The target was a TetR family transcriptional regulator from Actinomycetes.

Target sequence: MGCVTATTRVRLSPEERRSQLLDLGVRLLATRSLDELSIDVLAEEAGISRGLLYHYFGNKHVFHEAVVRRAADDLIAQTAPPASGEPLERLLTSVTAYVDYVVTNYEGYLSLVKGAAGGNDTLREIYDEARSALTDRVFREDAQGTIITDTPAARLVVRGWAAMTEELVITWRADPSGVSREELLEIIAASLPALVGVIPG

Starting nanobody, numbered sequentially along the chain: QVQLQESGGGLVQAGGSLRLSCAASGFDSNQFGMGWYRQAPGKEREFVAAIFFRRLALYADSVKGRFTISRDNAKNTVYLQMNSLKPEDTAVYYCAAIYIRGKYETKYWGQGTQVTVSS

Structure prediction before any mutation:
């Protein structure tokens, strides 16, 4: 507890305290796999007893689910497009934010992807919900169809594009192989119009 | 301190062509794109065209098929080729440098160059 200079000190509710601990968990997950993020690690970093943390979360699985759900919510919020601007400009801003998020939160992000693919039903549900939210947003934020007309074929293409994008960023973060961040972003951004162009009709 | 210098404006007859140039200095490695906006008297500044990376271009509907944006990254210069010009294209044309960091976008503006299209 550092020096406090505020005029009023407010005691946090249990729900506010739990939220603070989840935010810390998400920050710790940026450089750790899920397996490395234990109640003990969180207690040490938060400077509180393990007993108090056990009271909030109970067990490792409940703790991990809560942290991963918060991280997914943070990803969706941090990649939200600007409220105004041209549709492609707004999309590119979201894509750029997504790439930077994965790079910054690589260990935790990779753990979610591997866990979802590896048969963890809870992680798969969170992953699928986040992916759907991100891809649905592409169409919601381009209601006039400036970039892509909203059709069943287009929705399939955007889901494929999102999967490709994820693979590109994960692979690039692990080993850029001389590809710059700007070049990666260009590949991702230019691939969507190219993929739209192959839709029959 | 990003600095933008437009050139190539002037008076041209309807149906004619004009090529605008915008040279940029003071850029850093986080540059995202460059674009052109225009403002007619008594109207708000409106989007004309932007180019991101080497060749990913976007155009306003009113100029599609008539205007072409291009970029020479070695010179940090963007061009706007304007063909089939109409009196409605009369405006001050502003160059913009577009930077994106995370979800934040910043635009830097040039001083503008006048384009006048006579009947």
């Amino acid at each position: 507890m550092g020096c406090v200079t505020a005029t009023t000190r407010v005691r946090l509710s249990p729900e506010e305290r739990r939220s603070q601990l989840l935010d810390l968990g998400v920050r710790l997950l940026a450089t750790r796999s899920l397996d490395e993020l234990s109640i003990d690690v969180l207690a040490e970093e938060a400077g509180i007893s393990r007993g108090l943390l056990y009271h909030y979360f109970g067990n490792k699985h409940v703790f991990h689910e809560a942290v991963v759900r918060r991280a997914a919510d943070d990803l969706i919020a941090q990649t939200a497009p600007p409220a105004s601007g041209e549709p492609l400009e707004r999309l590119l801003t979201s894509v750029t934010a997504y790439v930077d998020y994965v790079v910054t939160n690589y260990e935790g992000y990779l753990s979610l992807v591997k866990g979802a693919a590896g048969g963890n039903d809870t992680l798969r549900e969170i992953y699928d919900e986040a992916r759907s939210a991100l891809t649905d947003r592409v169409f919601r934020e381009d209601a006039q169809g400036t970039i892509i007309t909203d059709t069943p074929a287009a929705r399939l293409v955007v889901r494929g594009w999102a999967a490709m994008t994820e693979e590109l960023v994960i692979t690039w973060r692990a080993d850029p192989s001389g590809v710059s961040r700007e070049e990666l972003l260009e590949i991702i951004a230019a691939s969507l119009p190219a993929l739209v162009g192959v839709i029959p009709g | 301190q990003v600095q933008l210098q437009e050139s190539g404006g002037g008076l041209v007859q309807a149906g004619g062509s004009l090529r605008l140039s915008c040279a940029a200095s003071g850029f850093d490695s986080n540059q995202f794109g460059m674009g052109w906006y225009r403002q007619a008297p008594g109207k708000e500044r409106e989007f004309v065209a932007a180019i991101f990376f080497r060749r990913l271009a976007l155009y306003a509907d009113s100029v599609k098929g008539r205007f072409t944006i291009s970029r020479d990254n070695a010179k940090n210069t963007v061009y706007l080729q304007m063909n089939s010009l109409k009196p409605e294209d009369t405006a001050v044309y502003y160059c913009a440098a577009i930077y994106i960091r995370g979800k934040y976008e910043t635009k830097y503006w040039g001083q503008g160059t006048q384009v006048t299209v006579s009947s």

All structures and changes in binding were computed predictions, and none was checked by experiment.

## Design 1: G33L

The predicted result of G33L, in the binder's CDR1, was a large loss of affinity. G33 had made no stable contact with the target, and the leucine variant could not be placed reliably. Lost contacts therefore did not explain the result, although there may have been too little room for a bulky side chain. G33 was retained.

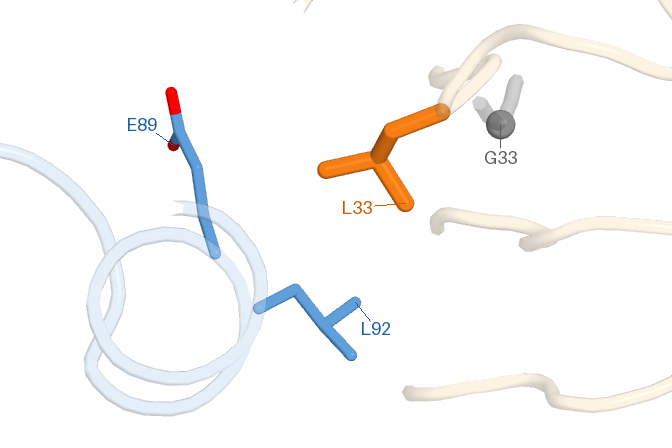
G33L is shown with the old residue in gray, the new one in orange, and target E89 and L92 in blue. These views use one predicted model apiece and draw its polar contacts as dashes; the text counts only contacts that most of the models share.

## Design 2: R54Y and A57E

With R54Y and A57E in CDR2, the modelled binder appeared to bind far less tightly than the starting design. R54 had rested against target E186 and formed a backbone hydrogen bond to it, while A57 only grazed target L88. The variant had no dependable binding arrangement. Removing a positive charge and adding a negative one may have suited this acidic surface poorly, but the two effects were not separated. Neither replacement was kept.

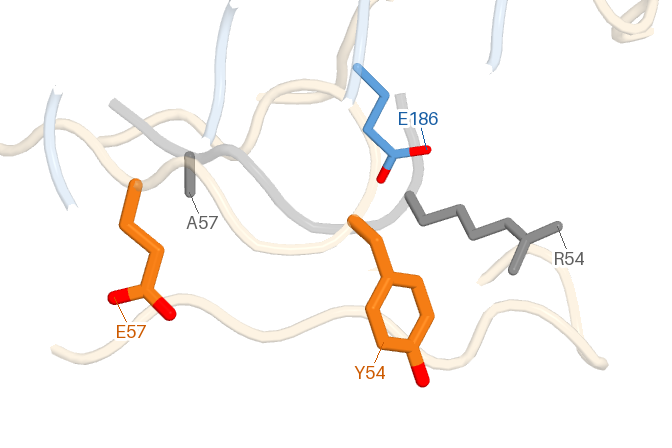
R54Y and A57E are shown with target E186.

## Design 3: N30H

With N30H in CDR1, the binder was expected to bind about as tightly as before. N30 had lightly touched target R181, whereas H30 made no persistent contact. Binder R54 also stopped packing against target E186. These differences seemed to matter little, and the starting design was retained.

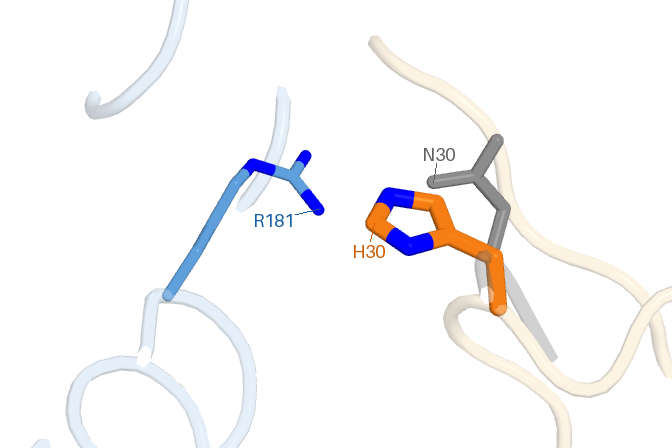
N30H is shown with target R181.

## Design 4: G102M

Compared with the best design so far, the binder carrying G102M in CDR3 showed a predicted loss of affinity. G102 had skimmed target T93, T96, A97 and D100, and the variant's placement was uncertain. Glycine is small and permits unusual backbone angles, so a larger residue may have crowded the target helix or altered the loop. The replacement was dropped.

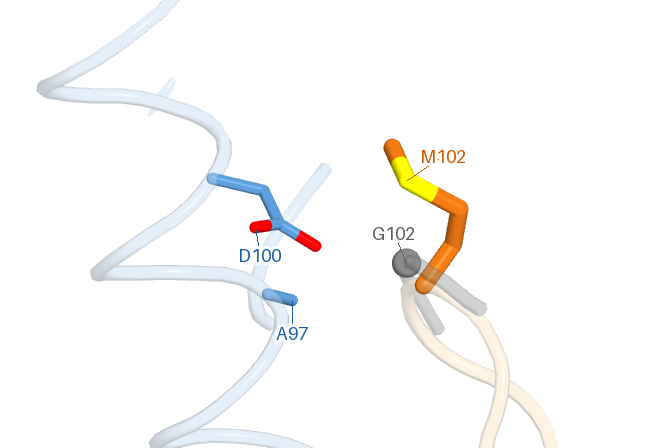
G102M is shown with target A97 and D100.

## Design 5: I100T and G102D

The prediction for I100T and G102D, both in CDR3, was a probable loss of affinity. I100 had packed against target T93 and T96, beside the light contacts of G102. No reliable complex emerged for the variant. Threonine offers less nonpolar surface than isoleucine, and aspartate could have been repelled by target D100, so either might have contributed. Both were discarded.

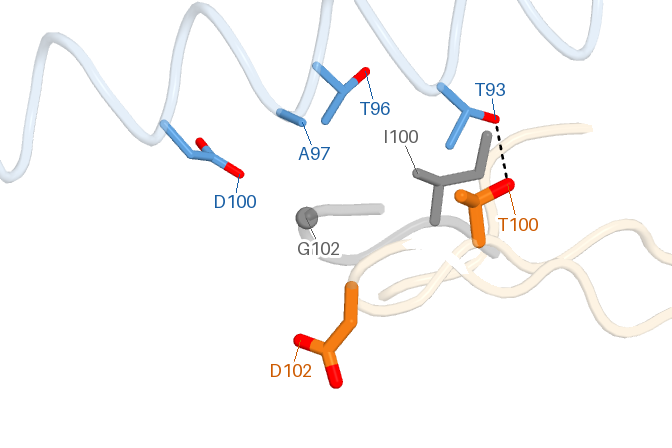
I100T and G102D are shown with target T93, T96, A97 and D100.

## Design 6: F53H

With F53H in CDR2, the binder appeared in the prediction to bind much less tightly. F53 had lain against target E182, L185, E186 and A189, along one face of a helix. The histidine variant could not be positioned with confidence. Its smaller, more polar ring was probably a poor match for the leucine, alanine and glutamate methylene groups there. F53 was retained.

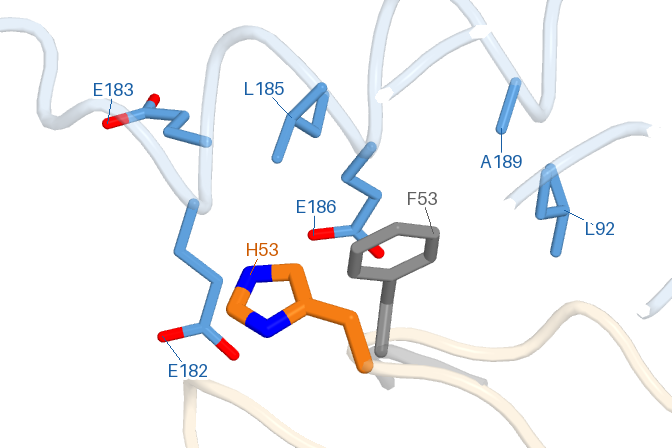
F53H is overlaid on the earlier design's pose, with target L92, E182, E183, L185, E186 and A189.

## Design 7: R54K

With R54K in CDR2, binding was expected to be about as tight as in the starting design. The arginine's packing and backbone hydrogen bond with target E186 gave way to a marginal lysine contact, but neighboring binder R55 gained a salt bridge to E186. The conserved charge and this new pairing may have offset the loss. R54K was not carried forward.

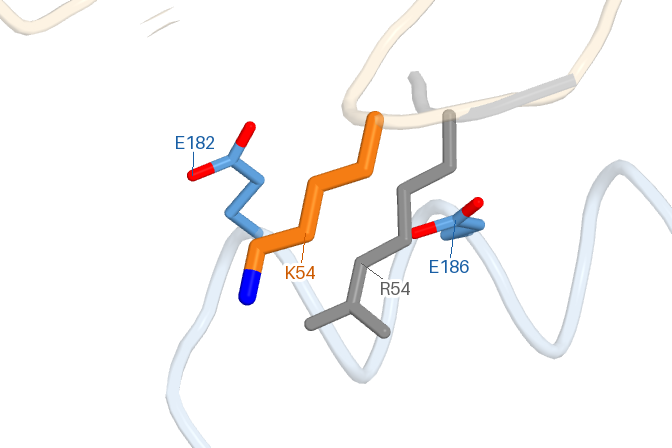
R54K is shown with target E182 and E186.

## Design 8: F53M and K107V

Relative to the best design so far, the binder carrying F53M in CDR2 and K107V in CDR3 showed a large computed loss of affinity. The replacements removed both the ring that covered target E182, L185, E186 and A189 and the lysine that formed a salt bridge with target E89. Methionine is hydrophobic but lacks a flat face, and valine cannot pair with a charge. The variant's binding mode was unresolved, and neither replacement could be singled out. Both were dropped.

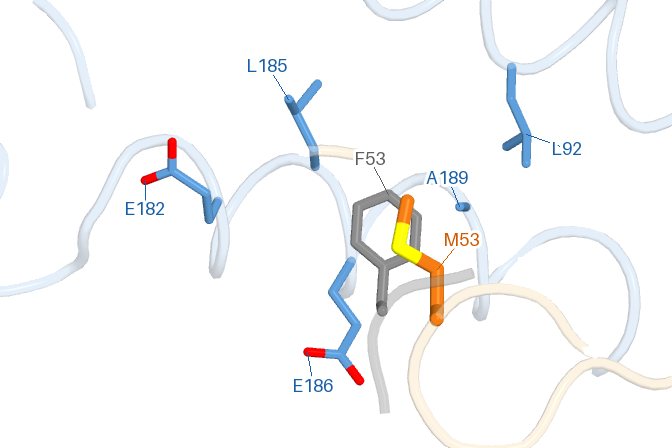
F53M is shown with target L92, E182, L185, E186 and A189.

## Design 9: L58S

The predicted result of L58S in CDR2 was a large gain in affinity. L58 had packed against target E86 and L88, whereas S58 kept only the L88 contact. Elsewhere, binder F53 gained packing against target L92, and binder R54 formed a salt bridge with target E186. A small polar residue probably suited the surroundings of the charged E86 better than leucine did, and may have let CDR2 settle more favorably. This became the best design so far.

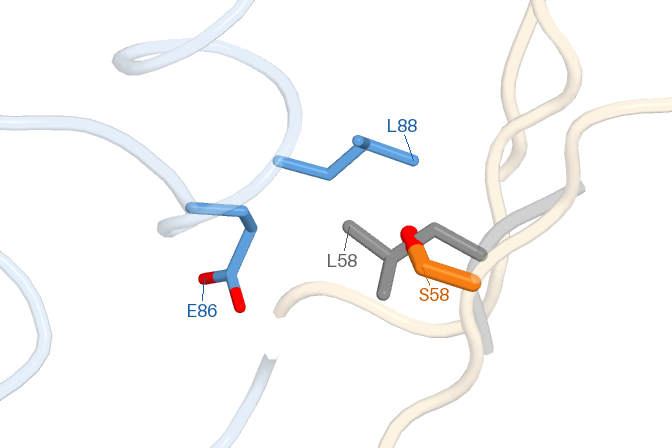
L58S is shown with target E86 and L88.

## Design 10: F53L and G102N

With F53L in CDR2 and G102N in CDR3, the modelled binder appeared to bind far less tightly than the L58S design. L53 kept the phenylalanine's contacts with target L92, L185 and E186 and also reached E182, while N102 lost the glycine's faint contacts. Binder R55 gained a backbone hydrogen bond to target E186, and binder K103 hydrogen-bonded to the backbone of target A77.

However, binder I100 no longer packed against target T96, and the salt bridge from binder K107 to target E89 was lost. A weaker CDR3 hold, the missing aromatic ring, or both may have outweighed the new bonds. Neither replacement was kept.

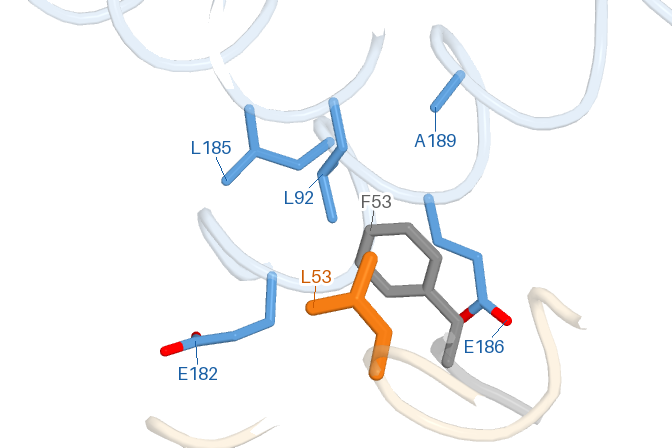
F53L is shown with target L92, E182, L185, E186 and A189.

## Design 11: F53N and E105N

With F53N in CDR2 and E105N in CDR3, the binder was expected to bind much less tightly. E105 had packed against target E89 despite their like charges, so a neutral residue might have eased repulsion. Any such benefit was possibly masked by placing a polar amide where F53 had met target L92, L185 and E186. The new contacts could not be established, and the L58S design was retained.

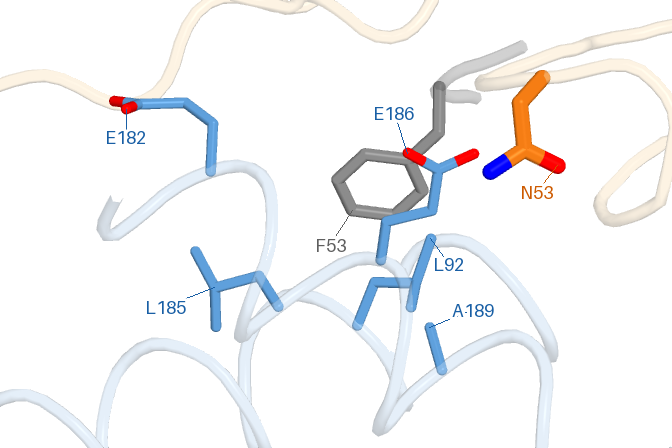
F53N is overlaid on the earlier design's pose, with target L92, E182, L185, E186 and A189.

## Design 12: F53G

Compared with the best design so far, the binder carrying F53G showed a large predicted loss of affinity. G53 only brushed target E186 and no longer packed against L92 or L185. Binder R54 lost its salt bridge with E186, although binder R55 gained a backbone hydrogen bond to that residue. The ring thus seemed both to supply hydrophobic packing and to help position its CDR2 neighbor. F53G was discarded.

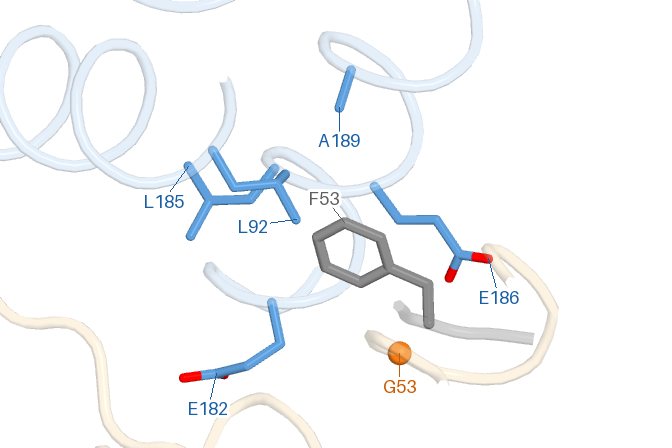
F53G is shown with target L92, E182, L185, E186 and A189.

## Design 13: F53S and G102D

The prediction for F53S in CDR2 with G102D in CDR3 was a steep fall in affinity. No trustworthy complex was obtained. Serine was probably too small and polar to replace F53 against target L92 and L185, and aspartate added negative charge where G102 had approached target D100. Their separate effects were unknown, and neither was kept.

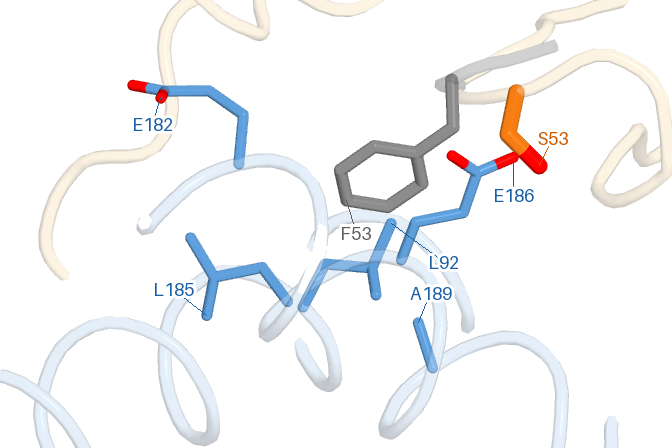
F53S is overlaid on the earlier design's pose, with target L92, E182, L185, E186 and A189.

## Design 14: Q31E and F53S

With Q31E in CDR1 and F53S in CDR2, computed binding appeared far weaker. Q31 had rested against target E182, where a glutamate could have introduced repulsion, though the variant's orientation was uncertain. Given the single replacements at position 53, losing the ring from the target's leucines might have been enough by itself. The L58S design remained the best so far.

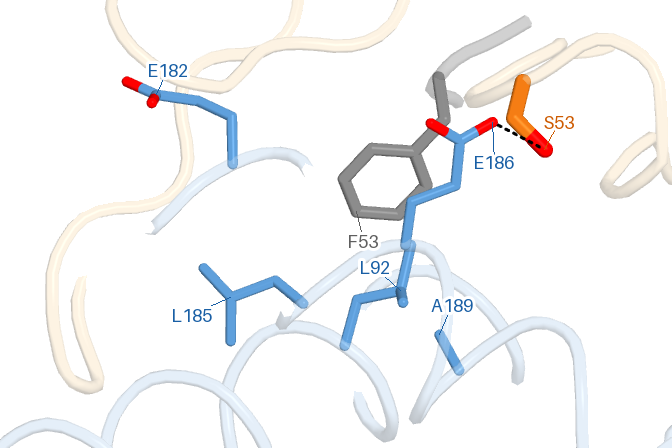
F53S is shown with target L92, E182, L185, E186 and A189.

## Design 15: F53T

With F53T in CDR2, the binder was expected to bind far less tightly. The variant could not be placed reliably. Threonine's short, hydroxyl-bearing side chain probably could not span target L92, L185 and E186 as the phenyl ring had. F53 was again retained.

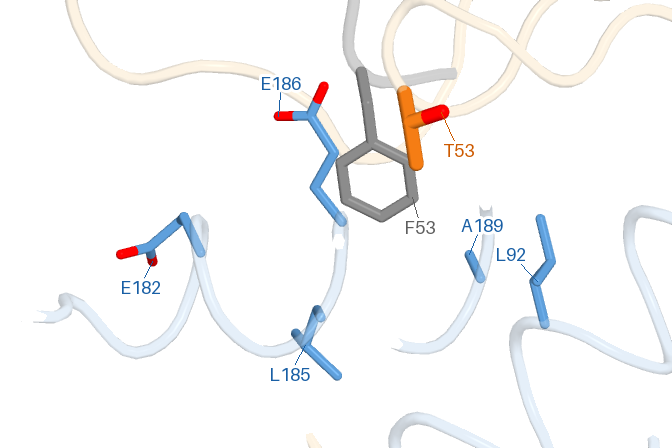
F53T is shown with target L92, E182, L185, E186 and A189.

## Design 16: N30S and F52Y

Relative to the best design so far, the binder carrying N30S in CDR1 and F52Y in CDR2 showed a predicted gain in affinity. N30 had packed against target E182 in the L58S design, whereas S30 made no lasting contact. Y52 preserved the phenylalanine's packing against target L88, E89 and L92 and added a hydrogen bond to target E86. Adding a polar bond while keeping the ring was a plausible source of the gain, although neither replacement was tested alone. Both were carried forward with L58S.

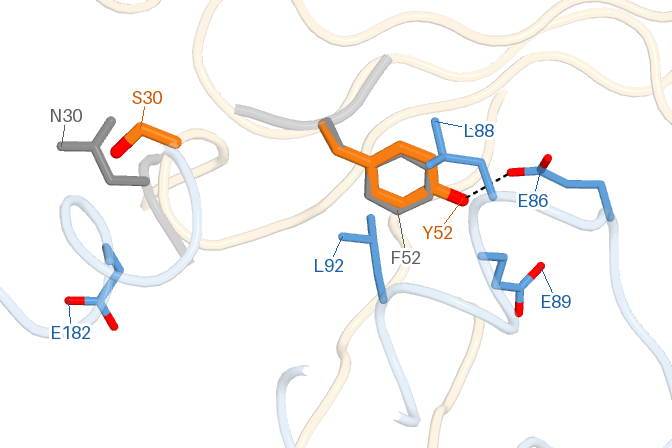
F52Y and N30S are shown with target E86, L88, E89, L92 and E182.

## Design 17: D28T and Y104D

The prediction for D28T in CDR1 and Y104D in CDR3 was probably no real difference in affinity. Neither D28 nor T28 engaged the target steadily, and D104 lost the tyrosine's slight contact with target T93. Binder G102 gained a backbone hydrogen bond to target D100, without evident net benefit. Both replaced positions seemed peripheral, and the pair was not adopted.

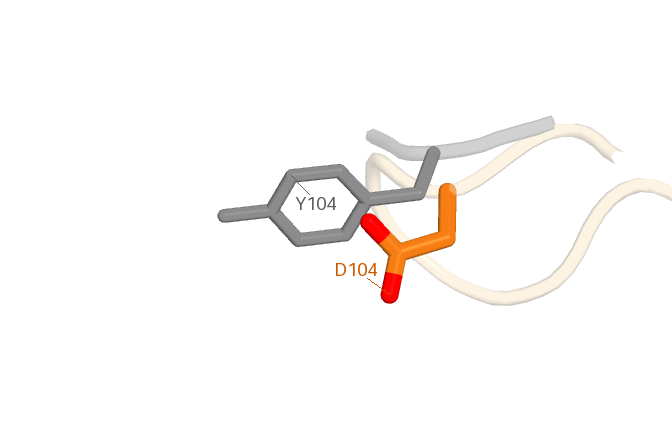
Y104D is shown with no target residue near enough to be drawn.

## The final design and the target's preferences

The best design overall was design 16, which carried N30S, F52Y and L58S. It was predicted to bind far more tightly than the starting nanobody, with moderate confidence in the modelled interface.

Final sequence: QVQLQESGGGLVQAGGSLRLSCAASGFDSSQFGMGWYRQAPGKEREFVAAIYFRRLASYADSVKGRFTISRDNAKNTVYLQMNSLKPEDTAVYYCAAIYIRGKYETKYWGQGTQVTVSS

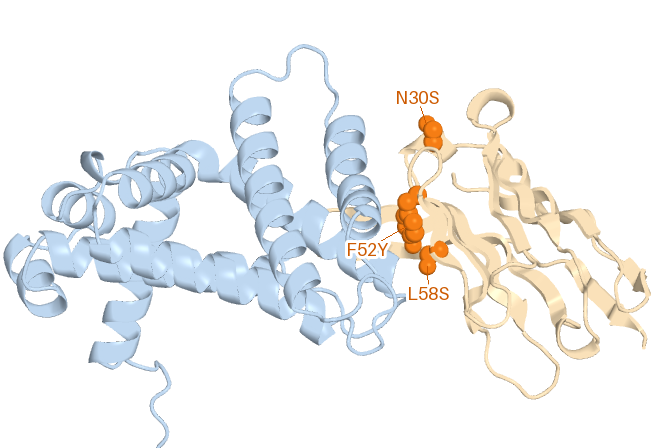
The final complex is shown with the target in pale blue, the binder in pale orange, and the side chains that differ from the start as orange spheres.

The predictions favored a hydrophobic CDR2 core, with binder Y52, F53 and L56 together covering target L88, L92, L185, A189 and A190. Phenylalanine at position 53 was the clearest preference, as every design that replaced it fared far worse. Near target loop residue E86, the favored binder residues were a small polar serine at 58 and, less certainly, tyrosine at 52. Both hydrogen-bonded to E86 in the final model, where framework F47 also packed against it.

Around this core, the favored design kept positive side chains at binder positions 54 and 107, paired with target E186 and E89 respectively, and nonpolar I100 against target T93 and T96. Lysine was tolerated at 54 in the starting design, while positions 100 and 107 were changed only alongside other residues. The predictions argued against replacing F53, against adding bulk at binder G33 or G102 and, more tentatively, against placing new acidic side chains near the target's own.